Scientist: The starting design is an 87-residue minibinder: SLEDLQDEIQNNKDNFDILKSSSFIISALKDAVKEEGEKPAEKEADELEKEFNKITDPKEREKILGKLLKVALRAVQKGSNSFQYPQ

Its target is a STAS/SEC14 domain-containing protein from Pontibacter: MILYENGFIRLEYDASTDLLYVDGPDVQEYALLRVYEASNIIVGAIGKYNIKRLLIDSSETIVDISHEDYKVVMNQFTRDLMKTSLQKVVRVATSDAARESGVEKYVKQVSQSAKPSLAFQNFTSRAAAIAWLRAE

Co-folded model of the target and the binder:
Amino acid sequence: MILYENGFIRLEYDASTDLLYVDGPDVQEYALLRVYEASNIIVGAIGKYNIKRLLIDSSETIVDISHEDYKVVMNQFTRDLMKTSLQKVVRVATSDAARESGVEKYVKQVSQSAKPSLAFQNFTSRAAAIAWLRAE
Amino acid sequence: SLEDLQDEIQNNKDNFDILKSSSFIISALKDAVKEEGEKPAEKEADELEKEFNKITDPKEREKILGKLLKVALRAVQKGSNSFQYPQ
């Protein structure tokens, strides 16, 4: 079921598995407020439908901002997600090794420091990401 | 406040337009900065608003709003311990 769709994000929810699929929007400096808008639409959908599992497919996403700016925006998204009923989040990685090094470090840090209420993981395979989300 | 901006986006997601809502966005982000009491951040937010008011190009206006967002998010995140320990 499509919960929301526009020119830059698409939210698809599968109620049978309680899994929200999101195609990750491009993250570029000139569009940071649009990225923030997208993050709030995702948070709103999770709250409205009491969603437990989130997959963000970043496999074809362009990220063209500094590491520090990425961290500021993603920290806010993570804080907002922690206020919802969400239990698991996965990201499907890009093939860009330099970009993935920074994102992988961020995901590991959040996973180690986050309260037990929300699990975060990064995968290179969509199938592996879905299997991890559905476990338990 | 950030909560006011979040509520506006979530409640009006089909009709929210960044540039048409710019006055509301600026006010909400400046309020978020002011609530934290960080004077350098308040000054930076005021200067970004002045820059926004001088620019007419829509793309440059969105970029300024993004810069203001960064100032507000950094200020709010300094006031919380929930994530500043990812070491």

How do they fit together?

Colleague: Binder helix 1 lies along target Y36, E37 and N40, and the following loop reaches target Y4. Binder I18, I25, L65 and L69 surround target L33, while helix 4 continues past target D69, V72 and Q76. These structures and all the binding effects are computed, not measured.

Scientist: Can the L2M/L5F variant out-bind the starting design?

Colleague: No, it is predicted to fall short. M2 rests more fully on target Y36, and F5 reaches L33 as well as Y36. However, binder Q10 loses its packing against target N40 and G44, so the added bulk may unsettle helix 1.

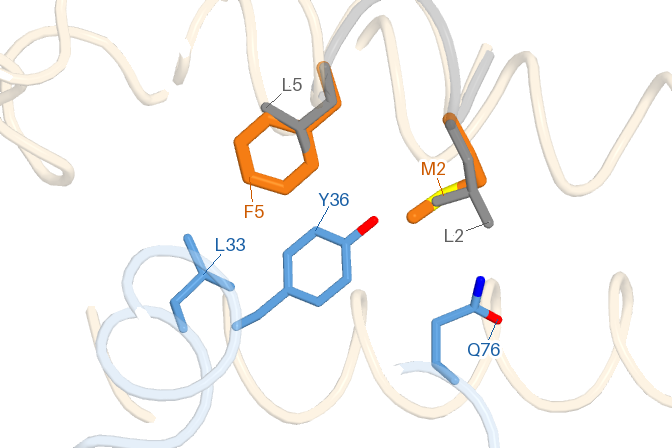
L2M and L5F near target L33, Y36 and Q76, with old side chains gray, new ones orange and target residues blue. In every panel, a dashed line is a polar contact in that particular model; the text counts only contacts that most of the models share.

Scientist: After L2F/L69M/R74D, does the binder hold on more or less avidly?

Colleague: Far less avidly, by prediction. F2 meets target Y36 and M69 adds L32, but position 74 trades its salt bridge with target D69 for a negative charge beside E68. Repulsion is a plausible cause, though the mutations aren't separated.

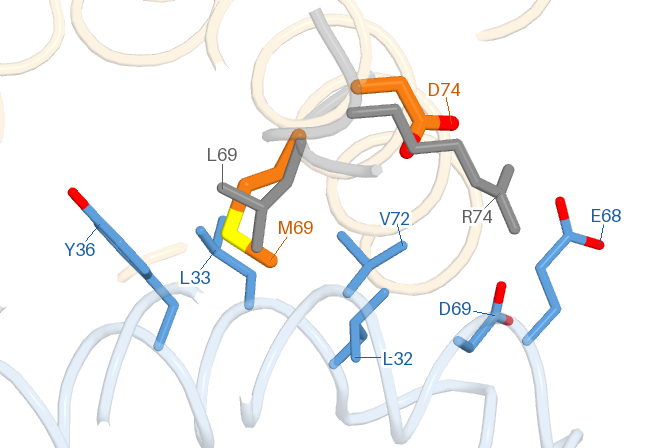
L69M and R74D with target L32, L33, Y36, E68 and D69.

Scientist: Which way does K39N/R74Y shift affinity?

Colleague: Neither way; predicted affinity is about level, so the starting design stays. Position 39 is off the interface. Y74 loses the salt bridge and only grazes target V72, while binder F83 gains target M82. The bridge therefore seems dispensable.

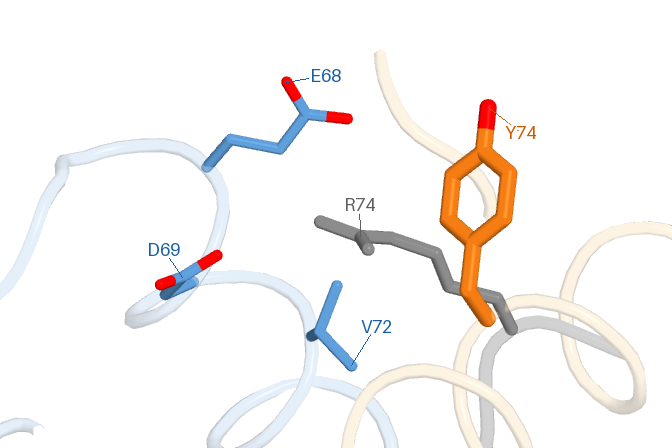
R74Y beside target E68, D69 and V72.

Scientist: How would binding shift with K63R/S82D/Q84L?

Colleague: It is predicted to strengthen, making this the best design so far, and all three mutations carry forward. R63 settles against target Y30. Two idle tail positions also engage: D82 pairs with the opposite charge of target R79, and nonpolar L84 lies against T78 and V110. Any of them could contribute.

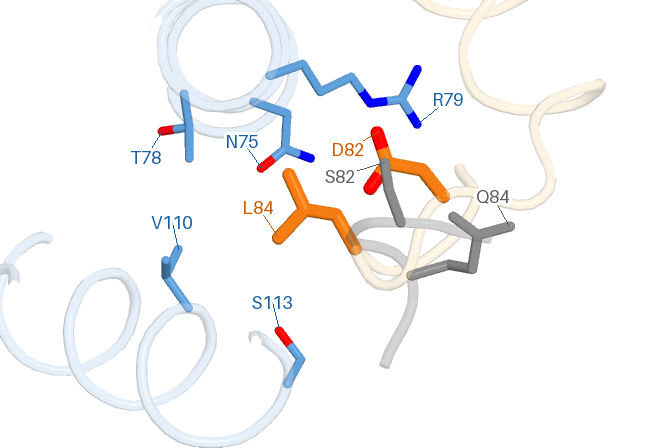
S82D and Q84L near target T78, R79 and V110.

Scientist: Could adding L2I/F16W/Q87E boost binding?

Colleague: No, it is expected to reduce it. I2 only brushes target Y36, and position 87 remains unengaged. W16 hardly reaches target E37, where phenylalanine rests, suggesting that the larger ring fits poorly.

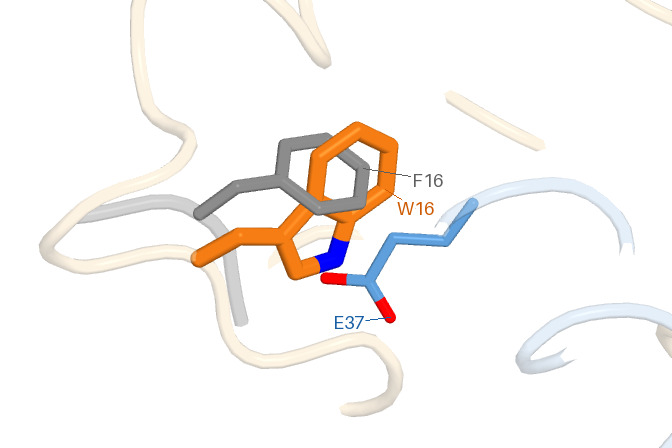
F16W beside target E37.

Scientist: Can K13N/F83L/Y85H beat the best design so far?

Colleague: No, the prediction is a tie, and it isn't kept. N13 stays against target Y4 and I41 without the backbone hydrogen bond to Y4. L83 finds target S113, and H85 skims K71 and N75. Small gains and losses may cancel.

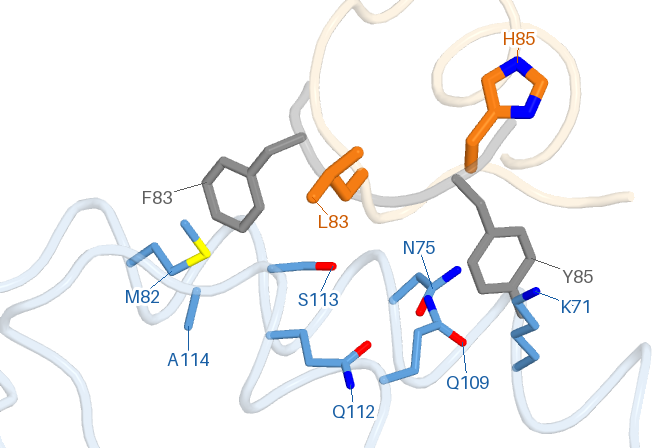
F83L and Y85H near target K71, N75 and S113.

Scientist: After Q10R/K70L, is binding tighter or looser?

Colleague: Tighter in the model, and both mutations join the best design so far. The longer R10 still hydrogen-bonds to target N40 and extends its packing to V43. L70 gives up salt bridges to target E29 and D69 but stays against L32 and D69, while binder R63 now pairs with E29. Leucine may suit the nonpolar L32, though neither mutation is tried alone.

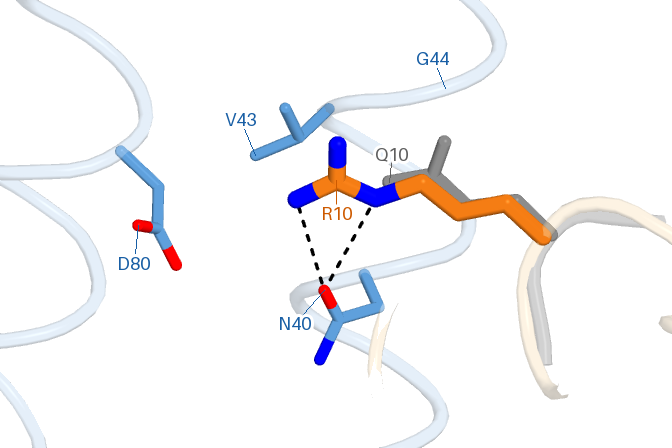
Q10R with target N40, V43 and G44.

Scientist: Predict the direction in which F16V/I25L moves affinity.

Colleague: Downward; modelled affinity drops. L25 still touches target L33. V16 keeps target E37 and takes over the I41 contact and Y4 hydrogen bond from binder K13, while binder I18 loses target R34. This rearranged loop may be less favorable.

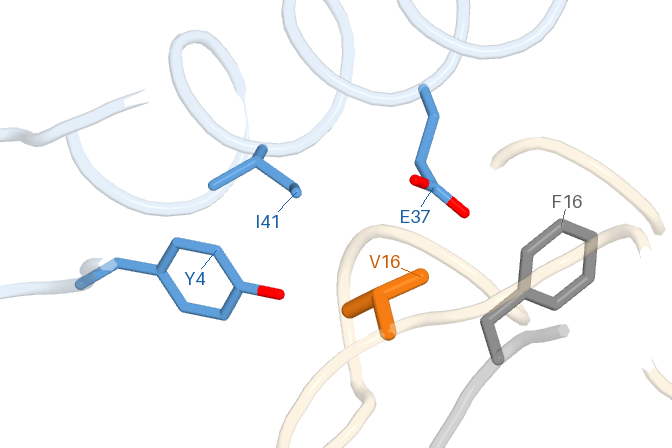
F16V with target Y4, E37 and I41.

Scientist: What would happen to binding if the binder took on F16M/I18V?

Colleague: It would be expected to weaken. Flexible M16 touches target L33 as well as E37, but the shorter V18 keeps only L33 and loses R34. The original shapes may fill this patch better.

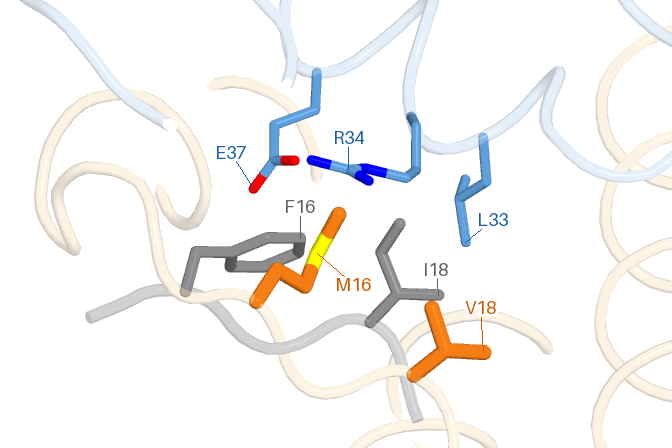
F16M and I18V near target L33, R34 and E37.

Scientist: Could L2I/K13D/S80G tighten the binder's hold?

Colleague: No, predicted binding declines. I2 largely withdraws from target Y36, D13 loses I41 and the hydrogen bond to Y4, and G80 lacks serine's bond to R79. Removing the positive charge near target K48 apparently doesn't compensate.

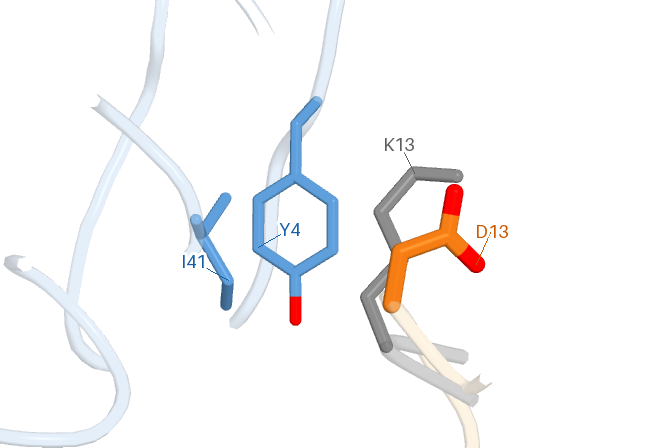
K13D beside target Y4 and I41.

Scientist: Can the L65H/L73R/Y85A variant out-bind the best design so far?

Colleague: No, it falls far short in the prediction. H65 puts a polar ring on target L33, charged R73 trades V72 for Y36, and A85 makes only glancing contacts. The binder shifts, with its L5 and Q6 losing their hold on target Y36. Replacing two nonpolar interface leucines probably disrupts the fit.

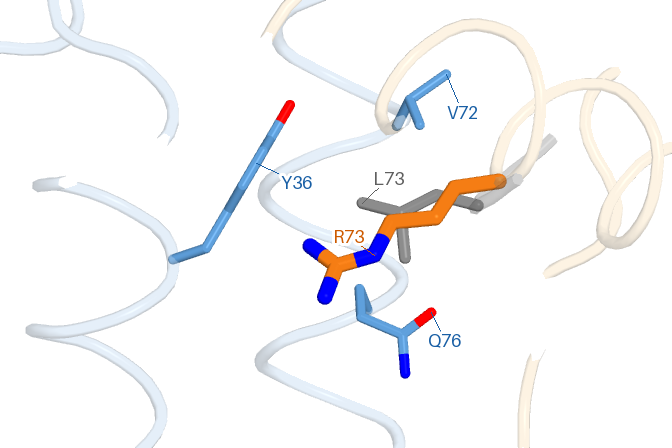
L73R with target Y36, V72 and Q76.

Scientist: With K13A/Q77E, does it bind more or less avidly?

Colleague: Apparently neither; computed binding looks unchanged, and the variant is set aside. Even small A13 touches target Y4 and I41, though the backbone hydrogen bond goes. E77 keeps its bond to target N75 but loses those to V72 and Q76. Neither original side chain seems essential.

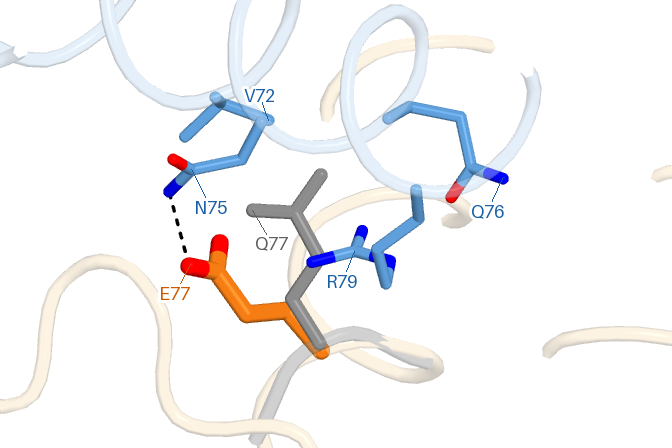
Q77E among target V72, N75, Q76 and R79.

Scientist: Where does Q6Y/L69I/P86D send affinity?

Colleague: Downward, according to the prediction. Y6 loses glutamine's hydrogen bonds to target Y36 and D80, and binder R10 comes off N40 and V43, perhaps displaced by the ring. I69 keeps leucine's partners, while D86 leaves target K71 and Y106.

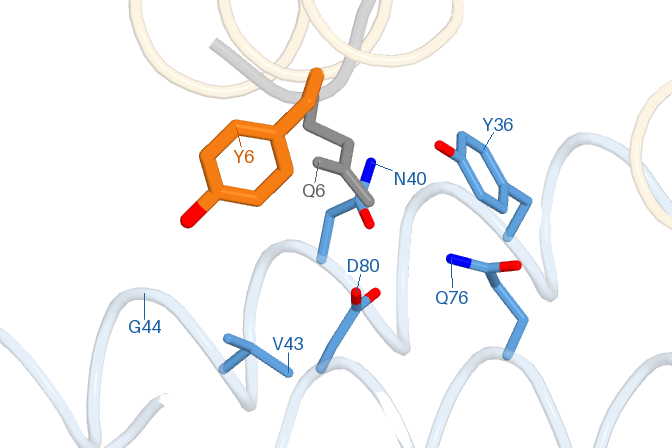
Q6Y near target Y36, N40, V43 and D80.

Scientist: How would binding respond to L70F/Q77E/P86F?

Colleague: The model has it weakening. F70 adds target V72 and V73, but E77 retains only its hydrogen bond to N75, and F86 loses K71 and Y106. Since Q77E also appears in a tie, the phenylalanines are likelier causes, though that is uncertain.

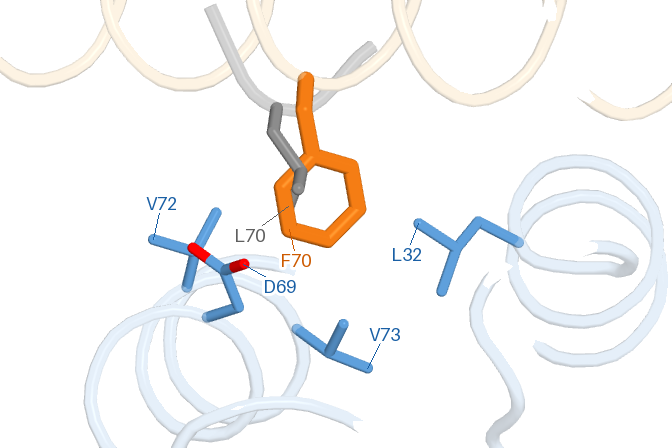
L70F with target L32, D69, V72 and V73.

Scientist: Could F16N/K59Y improve binding?

Colleague: No, it lowers predicted affinity. Small, polar N16 leaves target E37, and Y59 only skims Y30, where lysine makes fuller contact. Binder K13 also loses target Y4 and I41, suggesting that F16 helps position the loop.

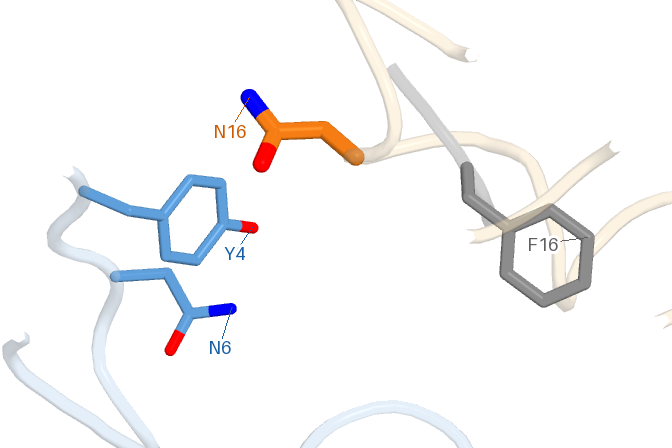
F16N near target Y4 and N6, with the old binder laid onto the new pose.

Scientist: Can K13M/F16N/L65F outdo the best design so far?

Colleague: No, its predicted binding is much weaker. M13 moves from target Y4 and I41 to L33 and R34, N16 has no lasting contact, and F65 remains on L33. The binder shifts, and its L5 and Q6 lose target Y36. Losing F16 while enlarging position 65 may distort the cluster around L33.

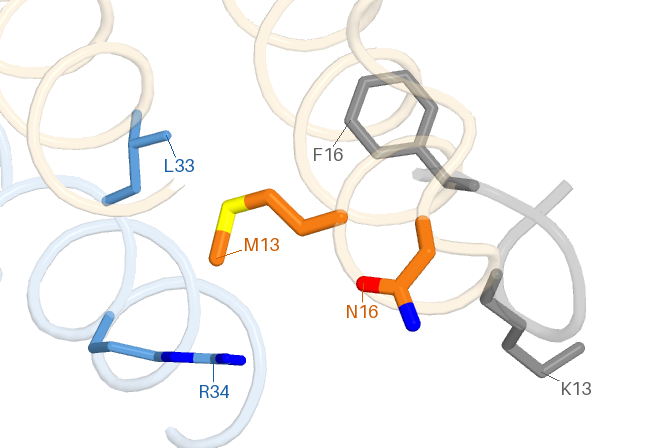
K13M and F16N with target L33 and R34, the old binder overlaid on the new pose.

Scientist: Which design comes out best overall?

Colleague: The one carrying Q10R/K63R/K70L/S82D/Q84L. It is predicted to bind better than the start, with a confidently modelled interface: SLEDLQDEIRNNKDNFDILKSSSFIISALKDAVKEEGEKPAEKEADELEKEFNKITDPKERERILGKLLLVALRAVQKGSNDFLYPQ

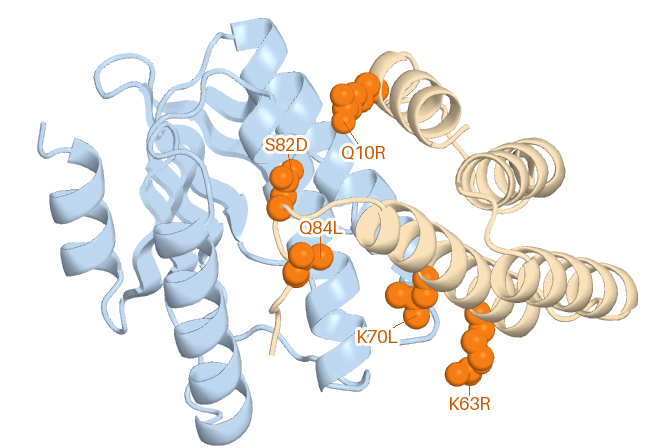
The final complex, with the target pale blue, the binder pale orange and side chains that differ from the start as orange spheres.

Scientist: So what does this target want from a binder?

Colleague: The predictions favor nonpolar side chains around target L33 and Y36, supplied by binder L2, L5, I9, I18, I25, L65 and L69, with L70 and L73 covering target L32 and V72. They favor hydrogen-bonding Q6 and R10 near target N40, and phenylalanine at 16, since every variant replacing it fares worse. R63 suits target E29 and Y30. D82 and L84 arrive with it, but their contacts don't persist in the final model.

Binder positions 13, 74 and 77 tolerate some substitutions. The predictions argue against polar replacements at 65 and 73, an acid at 74 beside target E68, and bulky rings at 5 and 6. Because the mutations come in groups, each of these single-position preferences remains an inference.